Client: The target is bacterial thioredoxin: MVLKFTDANFEDEVINSDMPVLVDFWAEWCGPCRMIAPIIERLAIDYLGQVKVGKLNVDENRETAIALGIMSIPTVMIFKDGKVLDTIIGYQPENVFREKIEKALKK
The starting nanobody is: QVQLQESGGGLVQAGGSLRLSCAASGSGSTIMSAGWYRQAPGKQRELVAVITLKGTRYADSVKGRFTISRDNAKNTVYLQMDSLRPEDTAVYYCNALVEHVIAAYYWGQGTQVTVSS

Folding the sequences together gives this model.
């Protein structure tokens, strides 16, 4: 299940999470964002209980995007212990996301 | 390269009106969403208005007085500011999410709005 992150819940759901969090920064009109959506859905299923997986709509939640320095979309960030551990910019194949998740689970 | 050009600022009497413009340059670029922000001396930058494909949103302090709009043919976003007050005095910045080769955020350089009493 892909969670919905917002400006209102980001601190509690992502920063204060006790497990790694993968955040997909997206917008509805963004074609490449739609291309990675199936990947994000599979990751949410496969890593249930190990990694919290969600998305944040940057049109609706501009404060978080600005505060994190998001320069382009799609961008995926992996958080661990309230810090950005990795950033994935643009479309990437699924194995790139899995490699970075696995890195986050080892630290 | 994509750049945002702001214009329309200036000095106006309280109760007056100004219209700010934010135009994106770059062949093939399209503003997908935009926001106007303002920063008064000694204060933090604050959101004024946002326009997306789904609609508009305003800060409480400007509701009913300011209107954000867009002209897709000109690749330009506007902020119509009516019933201006001295407390609206600030540098106004446009922030836009622009689709070109990539979808990226851009900031304008800012335009000064000064409202005299």
């Amino acid at each position: 299940m892909v969670l919905k992150f917002t400006d209102a819940n980001f601190e509690d759901e992502v920063i204060n999470s006790d497990m790694p969090v993968l955040v997909d920064f997206w917008a509805e009109w963004c074609g490449p964002c739609r291309m990675i959506a199936p990947i994000i859905e599979r990751l949410a299923i496969d890593y249930l209980g190990q990694v919290k997986v969600g998305k944040l709509n940057v049109d609706e939640n501009r404060e978080t995007a600005i505060a994190l320095g998001i320069m382009s979309i799609p961008t995926v960030m992996i958080f661990k212990d309230g810090k950005v551990l990795d950033t994935i910019i643009g479309y990437q194949p699924e194995n790139v996301f899995r490699e970075k998740i696995e890195k986050a689970l080892k630290k | 390269q994509v750049q945002l050009q702001e214009s329309g600022g200036g000095l106006v009497q309280a109760g007056g009106s100004l219209r700010l413009s934010c135009a994106a340059s770059g062949s093939g670029s399209t503003i997908m969403s935009a926001g106007w922000y303002r920063q008064a001396p000694g204060k933090q930058r604050e959101l004024v208005a946002v326009i997306t494909l789904k609609g508009t949103r305003y800060a409480d302090s400007v509701k009913g007085r300011f209107t954000i709009s867009r002209d897709n043919a000109k690749n330009t976003v506007y902020l119509q500011m009516d019933s201006l007050r001295p407390e609206d005095t600030a540098v106004y910045y446009c922030n836009a999410l622009v689709e070109h080769v990539i979808a990226a955020y851009y900031w304008g350089q800012g335009t000064q709005v000064t409202v005299s009493s």

Consultant: Structures and binding outcomes here all come from prediction rather than measurement.

Client: Numbering sequentially along each chain, the binder's Asn95 in CDR3 hydrogen-bonds to the target's Arg62. Can you tell me whether Asn95→Asp damages the interface?

Consultant: No, predicted binding holds about level. Aspartate forms a salt bridge with Arg62, perhaps only making up for the hydrogen bonds it replaces. The starting design remains our reference, the best so far.

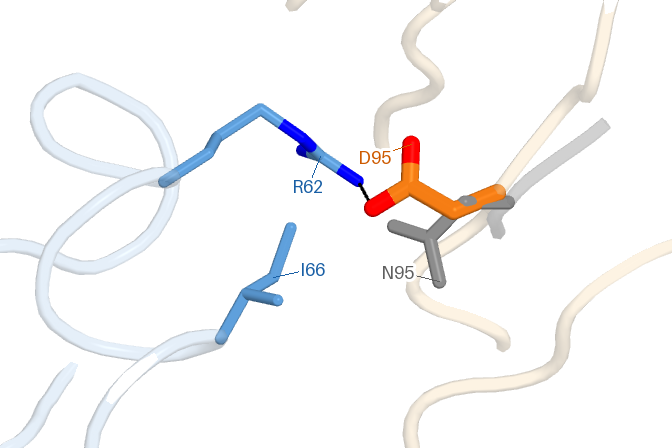
Asn95→Asp beside target Arg62 and Ile66, with the old side chain gray, the new one orange and target residues blue. The close-ups each come from a single predicted structure, whose polar contacts are dashed; the text follows the consensus of the predictions, so the two can differ.

Client: Met32 in CDR1 rests against the target's Trp29. Does Met32→Ser weaken or strengthen binding?

Consultant: It weakens predicted binding greatly, and no reliable complex emerges. Serine is probably too short and polar to cover the tryptophan ring.

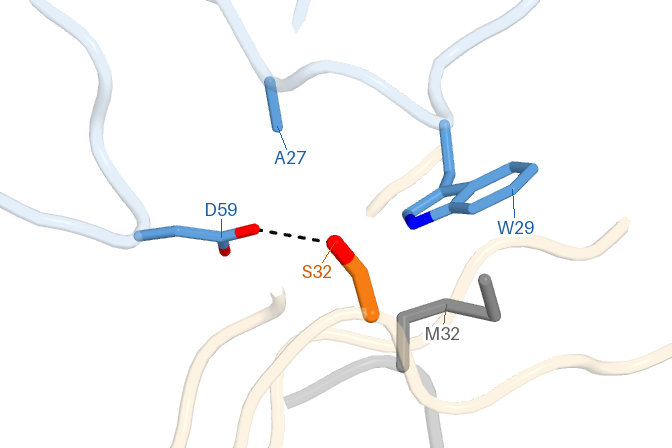
Met32→Ser near target Trp29 and Asp59.

Client: Glu99 in CDR3 also lies against target Trp29. Will Glu99→Pro let the binder engage more strongly?

Consultant: No, far less strongly in the model, which cannot place the binder with confidence. Proline restricts the backbone, which this version of the loop may not tolerate.

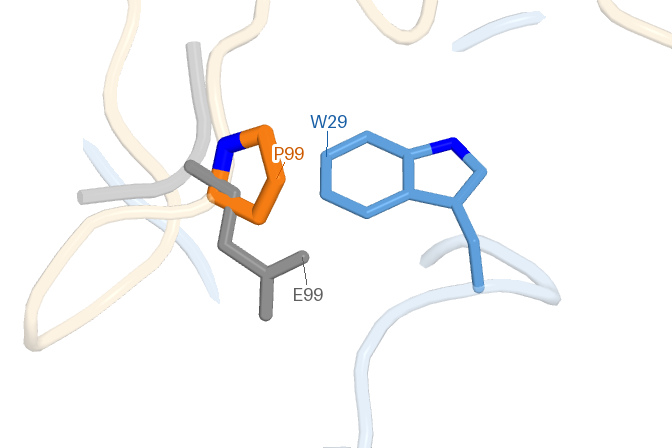
Glu99→Pro beside target Trp29.

Client: Tell me whether Arg57→Lys/Glu99→Pro/Ala104→Lys/Tyr105→Phe affects binding. In CDR2, Arg57 grazes target Glu60. In CDR3, Glu99 meets target Trp29, Ala104 meets Ser72, and Tyr105 sits on Val58 and Ile70, its backbone bonded to Met71.

Consultant: It seems to: predicted binding improves, and this mutant becomes the reference. Lys57 and Pro99 keep their predecessors' contacts, while Lys104 only brushes target Met71 and Ser72. Phe105 retains the tyrosine's contacts and adds packing on Met71, fitting for a nonpolar patch. Binder Leu47 and Ile102 gain contacts with target Glu63 and Ser72 respectively, though Asn95 loses its backbone bond to Arg62. No single swap can take credit, and proline's effect at 99 apparently depends on its companions.

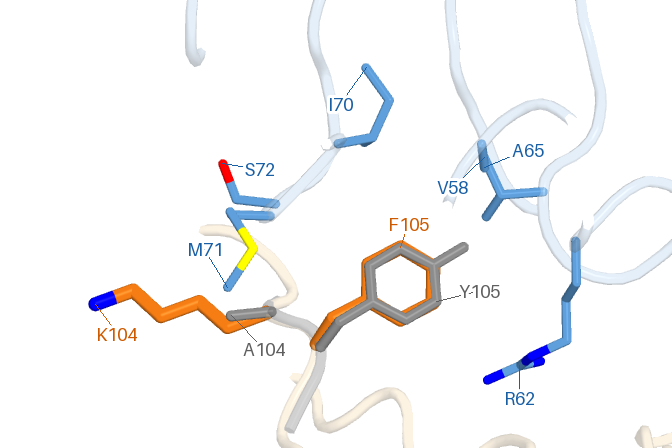
Tyr105→Phe and Ala104→Lys near target Val58, Ile70, Met71 and Ser72.

Client: Ile102 in CDR3 leans on target Ser72 and Pro74. Does Ile102→Gly damage the interface?

Consultant: No, it likely benefits binding a great deal, so it joins the reference. Glycine only skims target Trp29, Cys30, Pro32, Ile73 and Pro74. Shedding bulk, or gaining backbone freedom, may let the loop settle closer to this surface.

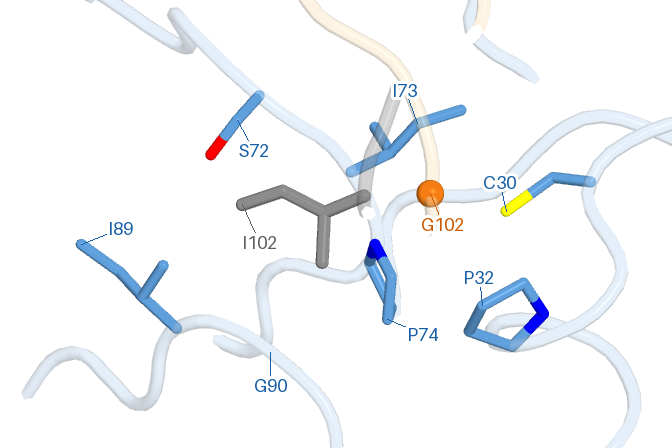
Ile102→Gly near target Cys30, Pro32, Ser72, Ile73 and Pro74.

Client: Leu97 in CDR3 presses on target Trp29. Does Leu97→Val weaken or strengthen binding?

Consultant: It weakens it sharply, according to the prediction. Valine still meets Trp29, so the contacts alone don't explain the drop. A shorter side chain that branches next to the backbone may fit less snugly.

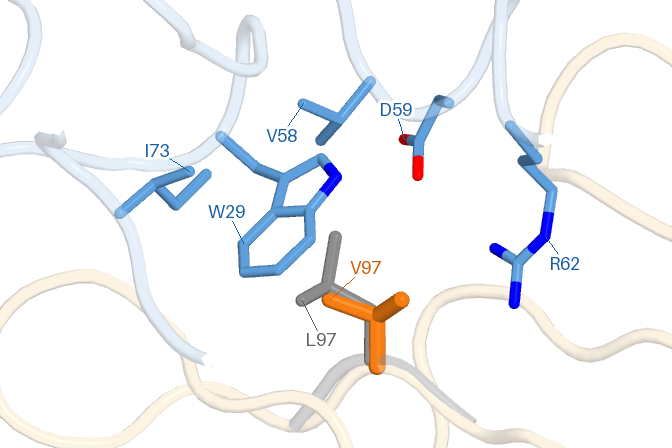
Leu97→Val near target Trp29, Val58 and Ile73.

Client: Will Ser33→Asp/Ala103→Ile/Lys104→Arg/Phe105→Ser make the binder engage more strongly? Ser33 in CDR1 hydrogen-bonds to target Asp59 and Arg62. Ala103 nestles against target Trp29 and Ile73, pairing backbones with the latter. Lys104 brushes Met71 and Ser72, and Phe105 covers Val58, Ile70 and Met71.

Consultant: No, it is expected to engage far less strongly, with no dependable binding pose. Placing negative charge by target Asp59, crowding position 103 and removing the ring at 105 could each contribute.

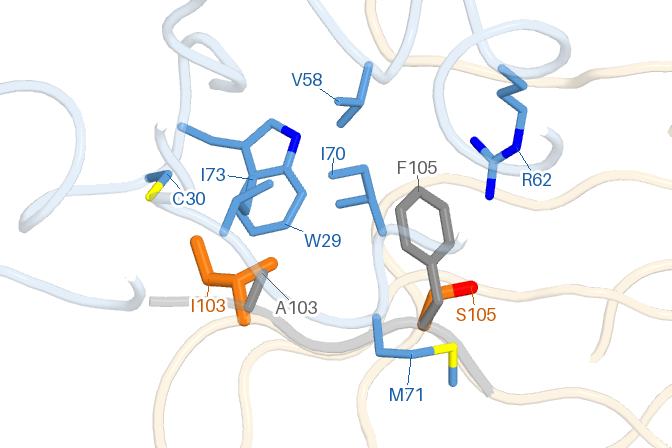
Phe105→Ser and Ala103→Ile, laid onto the reference pose, near target Trp29, Val58, Ile70 and Ile73.

Client: Tell me whether Ser33→Glu alone affects binding, given the serine's bonds to target Asp59 and Arg62.

Consultant: It seems to: modelled binding weakens greatly, and the binder's placement becomes uncertain. Glutamate could in principle pair with Arg62, but it may be too long for this spot and repelled by Asp59.

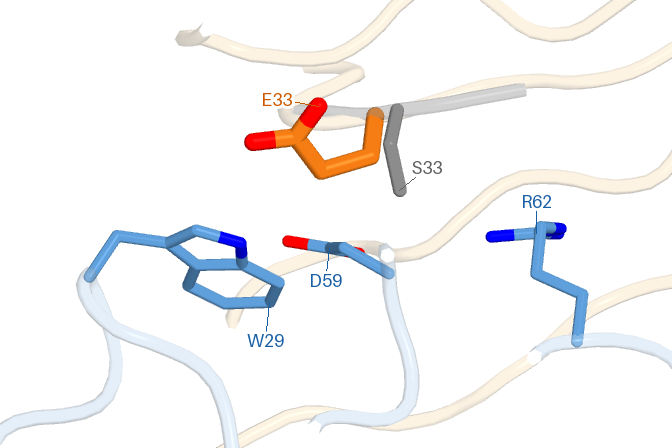
Ser33→Glu near target Asp59 and Arg62.

Client: Does Met32→Lys/Lys57→Arg/Val101→Tyr/Gly102→Val damage the interface? Met32 lies on target Trp29, Lys57 grazes Glu60, Val101 in CDR3 grazes Pro32, and Gly102 skims the surface around Cys30 and Pro74.

Consultant: Yes, binding likely suffers badly. Lys32 still lies on target Trp29, Arg57 brushes Asp59 and Glu60, and Tyr101 brushes Pro32 and Tyr91. Val102 leans on Ser72 as isoleucine did, so renewed bulk there is a suspect, as is charge beside Trp29.

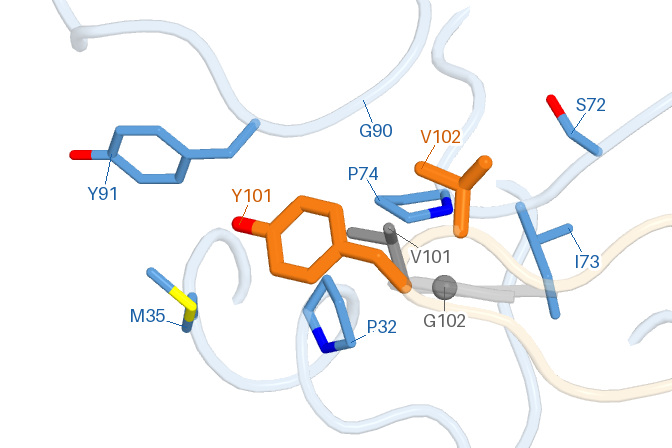
Gly102→Val and Val101→Tyr near target Pro32, Ser72, Pro74 and Tyr91.

Client: Ala103 sits against target Trp29 and Ile73, with a backbone bond to Ile73. Does Ala103→Ser weaken or strengthen binding?

Consultant: It weakens predicted binding severely, leaving no trustworthy complex. Serine adds only a hydroxyl, which suggests a tight, nonpolar niche with no partner for a polar group.

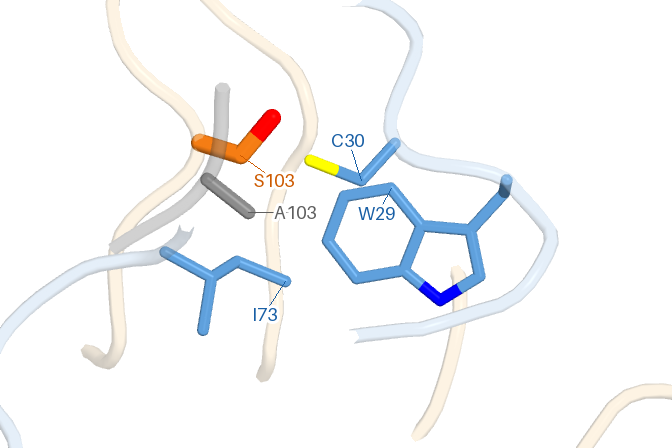
Ala103→Ser near target Trp29, Cys30 and Ile73.

Client: Val50 in CDR2 rests on target Arg62. Will Val50→Glu let the binder engage more strongly?

Consultant: No, less strongly by prediction. Glutamate lies against Arg62 without forming a salt bridge, although binder Asn95 regains its backbone bond to that arginine. The unpaired charge may be costly so near target Asp59 and Glu60.

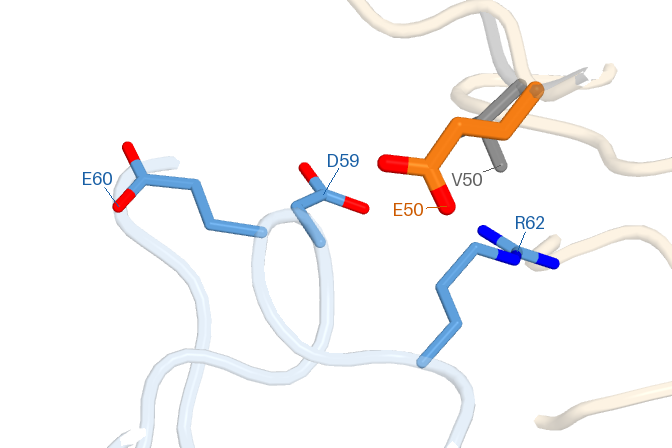
Val50→Glu near target Asp59, Glu60 and Arg62.

Client: Tell me whether Ala34→Lys/Leu97→Val/Ala103→Gln/Phe105→Tyr affects binding. Ala34 in CDR1 just reaches target Arg62, Leu97 and Ala103 meet Trp29, Ala103 also meets Ile73, and Phe105 covers Val58, Ile70 and Met71.

Consultant: It seems to: computed binding falls steeply, with no convincing pose. Val97 was already unfavorable alone. Lysine near the target's positive Arg62 and glutamine in the small niche at 103 may add to the harm.

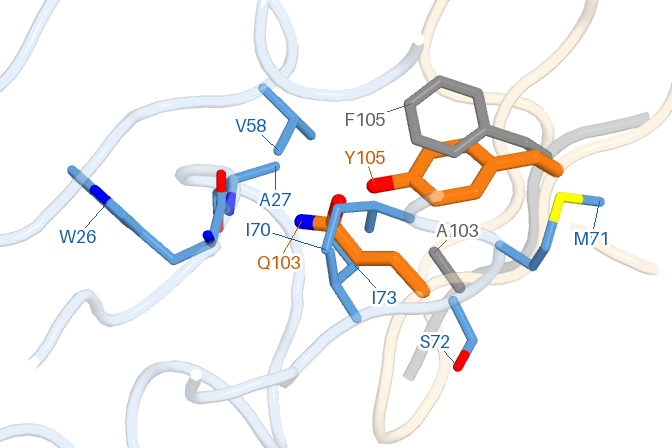
Phe105→Tyr and Ala103→Gln, laid onto the reference pose, near target Val58, Ile70, Met71 and Ile73.

Client: Asn95 still hydrogen-bonds to target Arg62. Does Asn95→His damage the interface?

Consultant: Yes, binding likely suffers. Histidine keeps a hydrogen bond to Arg62 and reaches target Ile66, while binder Lys54 gains packing on target Glu28. Those gains don't explain the decline, though the ring may fit awkwardly.

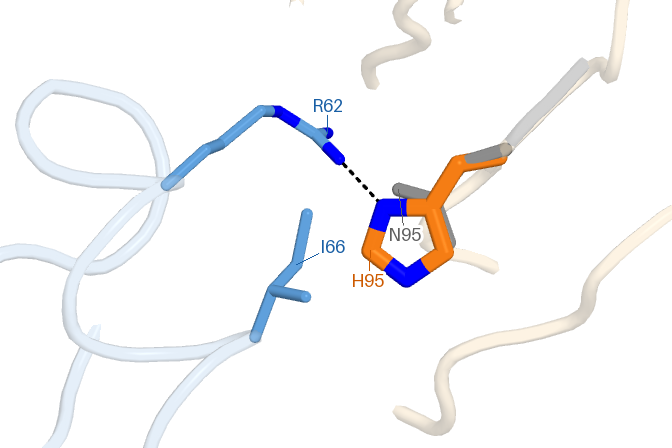
Asn95→His beside target Arg62 and Ile66.

Client: On the present reference, with that same hydrogen bond to target Arg62, does Asn95→Asp weaken or strengthen binding?

Consultant: It strengthens predicted binding, and the reference now carries it. Aspartate forms a salt bridge with Arg62, and the binder's framework Tyr37 gains a hydrogen bond to the same arginine. This swap was neutral in the starting design, so the intervening changes may have positioned the charge better.

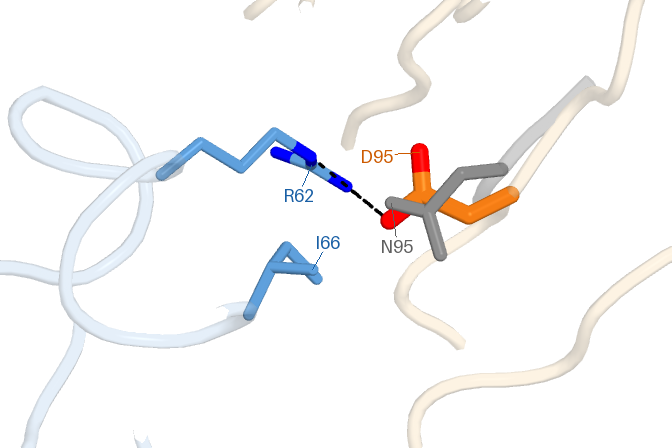
Asn95→Asp with target Arg62 and Ile66.

Client: Phe105 covers target Val58, Ile70 and Met71, and pairs backbones with Met71. Will Phe105→Tyr let the binder engage more strongly?

Consultant: No, less strongly in the model. Tyrosine keeps the backbone bond and the contacts with Ile70 and Met71, but loses Val58, and binder Tyr37 loses its bond to target Arg62. The hydroxyl probably shifts the ring within this nonpolar patch.

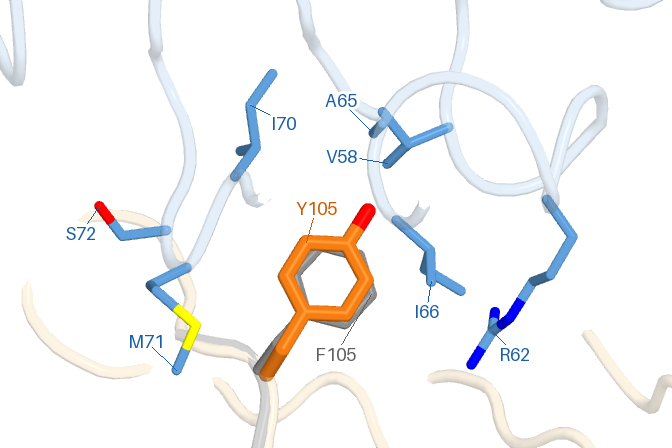
Phe105→Tyr near target Val58, Arg62, Ile70 and Met71.

Client: Tell me whether Leu53→Met/Lys54→Arg/Leu97→Ile/Val101→Tyr affects binding. Leu53 in CDR2 and Leu97 both lie on target Trp29, Lys54 forms salt bridges with Glu28 and Glu60, and Val101 grazes Pro32.

Consultant: It seems to: predicted binding weakens markedly. Met53 and Ile97 stay on target Trp29, Ile97 also reaches Arg62, Tyr101 brushes Pro32 and Ile73, and Phe105 picks up Ser72. However, Arg54 pairs only with Glu28, and binder Ser33 loses a backbone bond to Arg62. Those losses could matter, as could isoleucine's valine-like branching at 97.

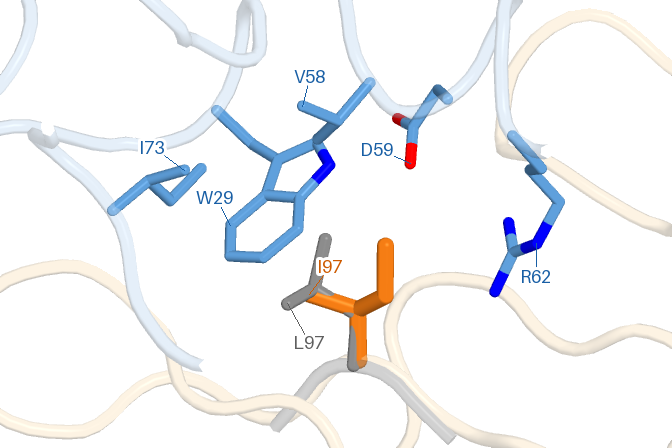
Leu97→Ile near target Trp29, Val58 and Arg62.

Client: Does Asp95→Gln/Gly102→Tyr/Ala103→Tyr/Phe105→Ile damage the interface? Asp95 pairs with target Arg62, Gly102 skims Cys30, Pro32, Ile73 and Pro74, Ala103 meets Trp29 and Ile73, and Phe105 covers Val58, Ile70 and Met71.

Consultant: Yes, binding likely suffers greatly, and no pose is credible. The mutant gives up the charge at 95 and the ring at 105, and puts large rings where small residues were favored. Any of these might be responsible.

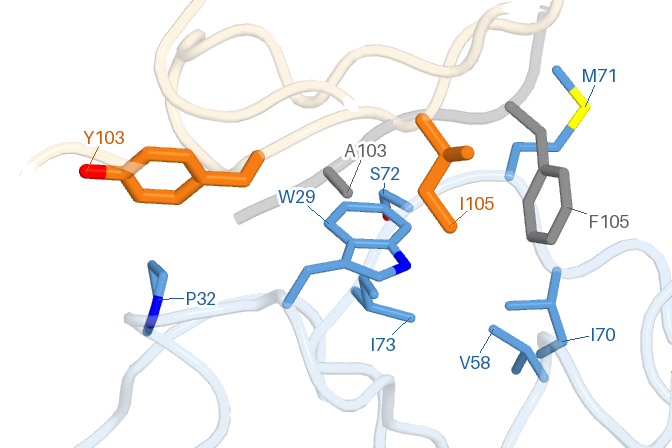
Phe105→Ile and Ala103→Tyr near target Trp29, Val58, Ile70 and Ile73.

Client: Ser33 hydrogen-bonds to target Asp59 and Arg62, with a backbone bond to Arg62 too. Does Ser33→Gln weaken or strengthen binding?

Consultant: It weakens predicted binding drastically, and the model finds no secure placement. Uncharged glutamine fares poorly just as glutamate did, so charge is unlikely to be the whole story. The site seems to need serine's small size.

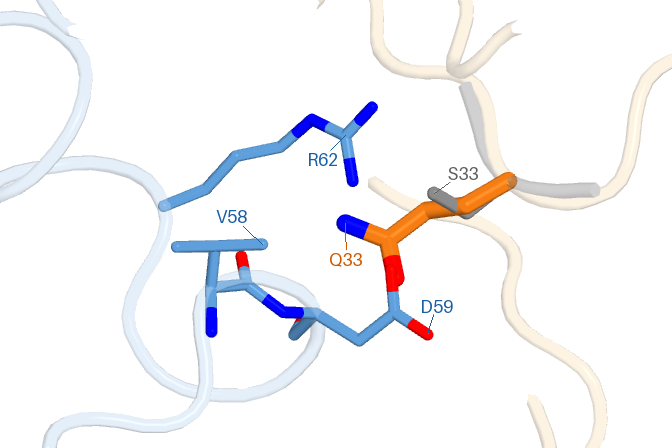
Ser33→Gln, laid onto the reference pose, near target Val58, Asp59 and Arg62.

Client: Which design comes out best overall?

Consultant: The one carrying Arg57→Lys/Asn95→Asp/Glu99→Pro/Ile102→Gly/Ala104→Lys/Tyr105→Phe. It is predicted to bind far better than the start, with a confidently modelled interface. Its sequence is: QVQLQESGGGLVQAGGSLRLSCAASGSGSTIMSAGWYRQAPGKQRELVAVITLKGTKYADSVKGRFTISRDNAKNTVYLQMDSLRPEDTAVYYCDALVPHVGAKFYWGQGTQVTVSS

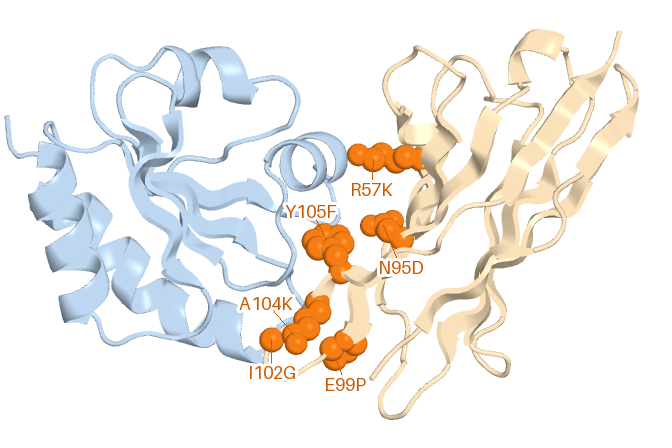
The whole final complex, with the target pale blue, the binder pale orange and side chains that differ from the start as orange spheres.

Client: What does this target want from a binder?

Consultant: The predictions favor nonpolar cover for the target's Trp29, supplied by binder Met32, Leu53, Leu97, Pro99 and Ala103, although the proline appeared to fit only alongside other swaps. They favor a CDR3 with glycine at 102, alanine at 103 and phenylalanine at 105, the last two pairing backbones with target Ile73 and Met71.

Around target Arg62, they favor a small hydrogen-bonding serine at 33, aspartate at 95 and nonpolar valine at 50, supported by Tyr37. Binder Lys54 pairs with target Glu28 and Glu60, and Trp107 rests on Ile66, though neither was tested alone.

The predictions argue against shortening 32 or 97, lengthening 33, adding bulk at 102, adding a hydroxyl at 103 or 105, and placing histidine at 95 or glutamate at 50. Close fit appears to matter more here than extra contacts.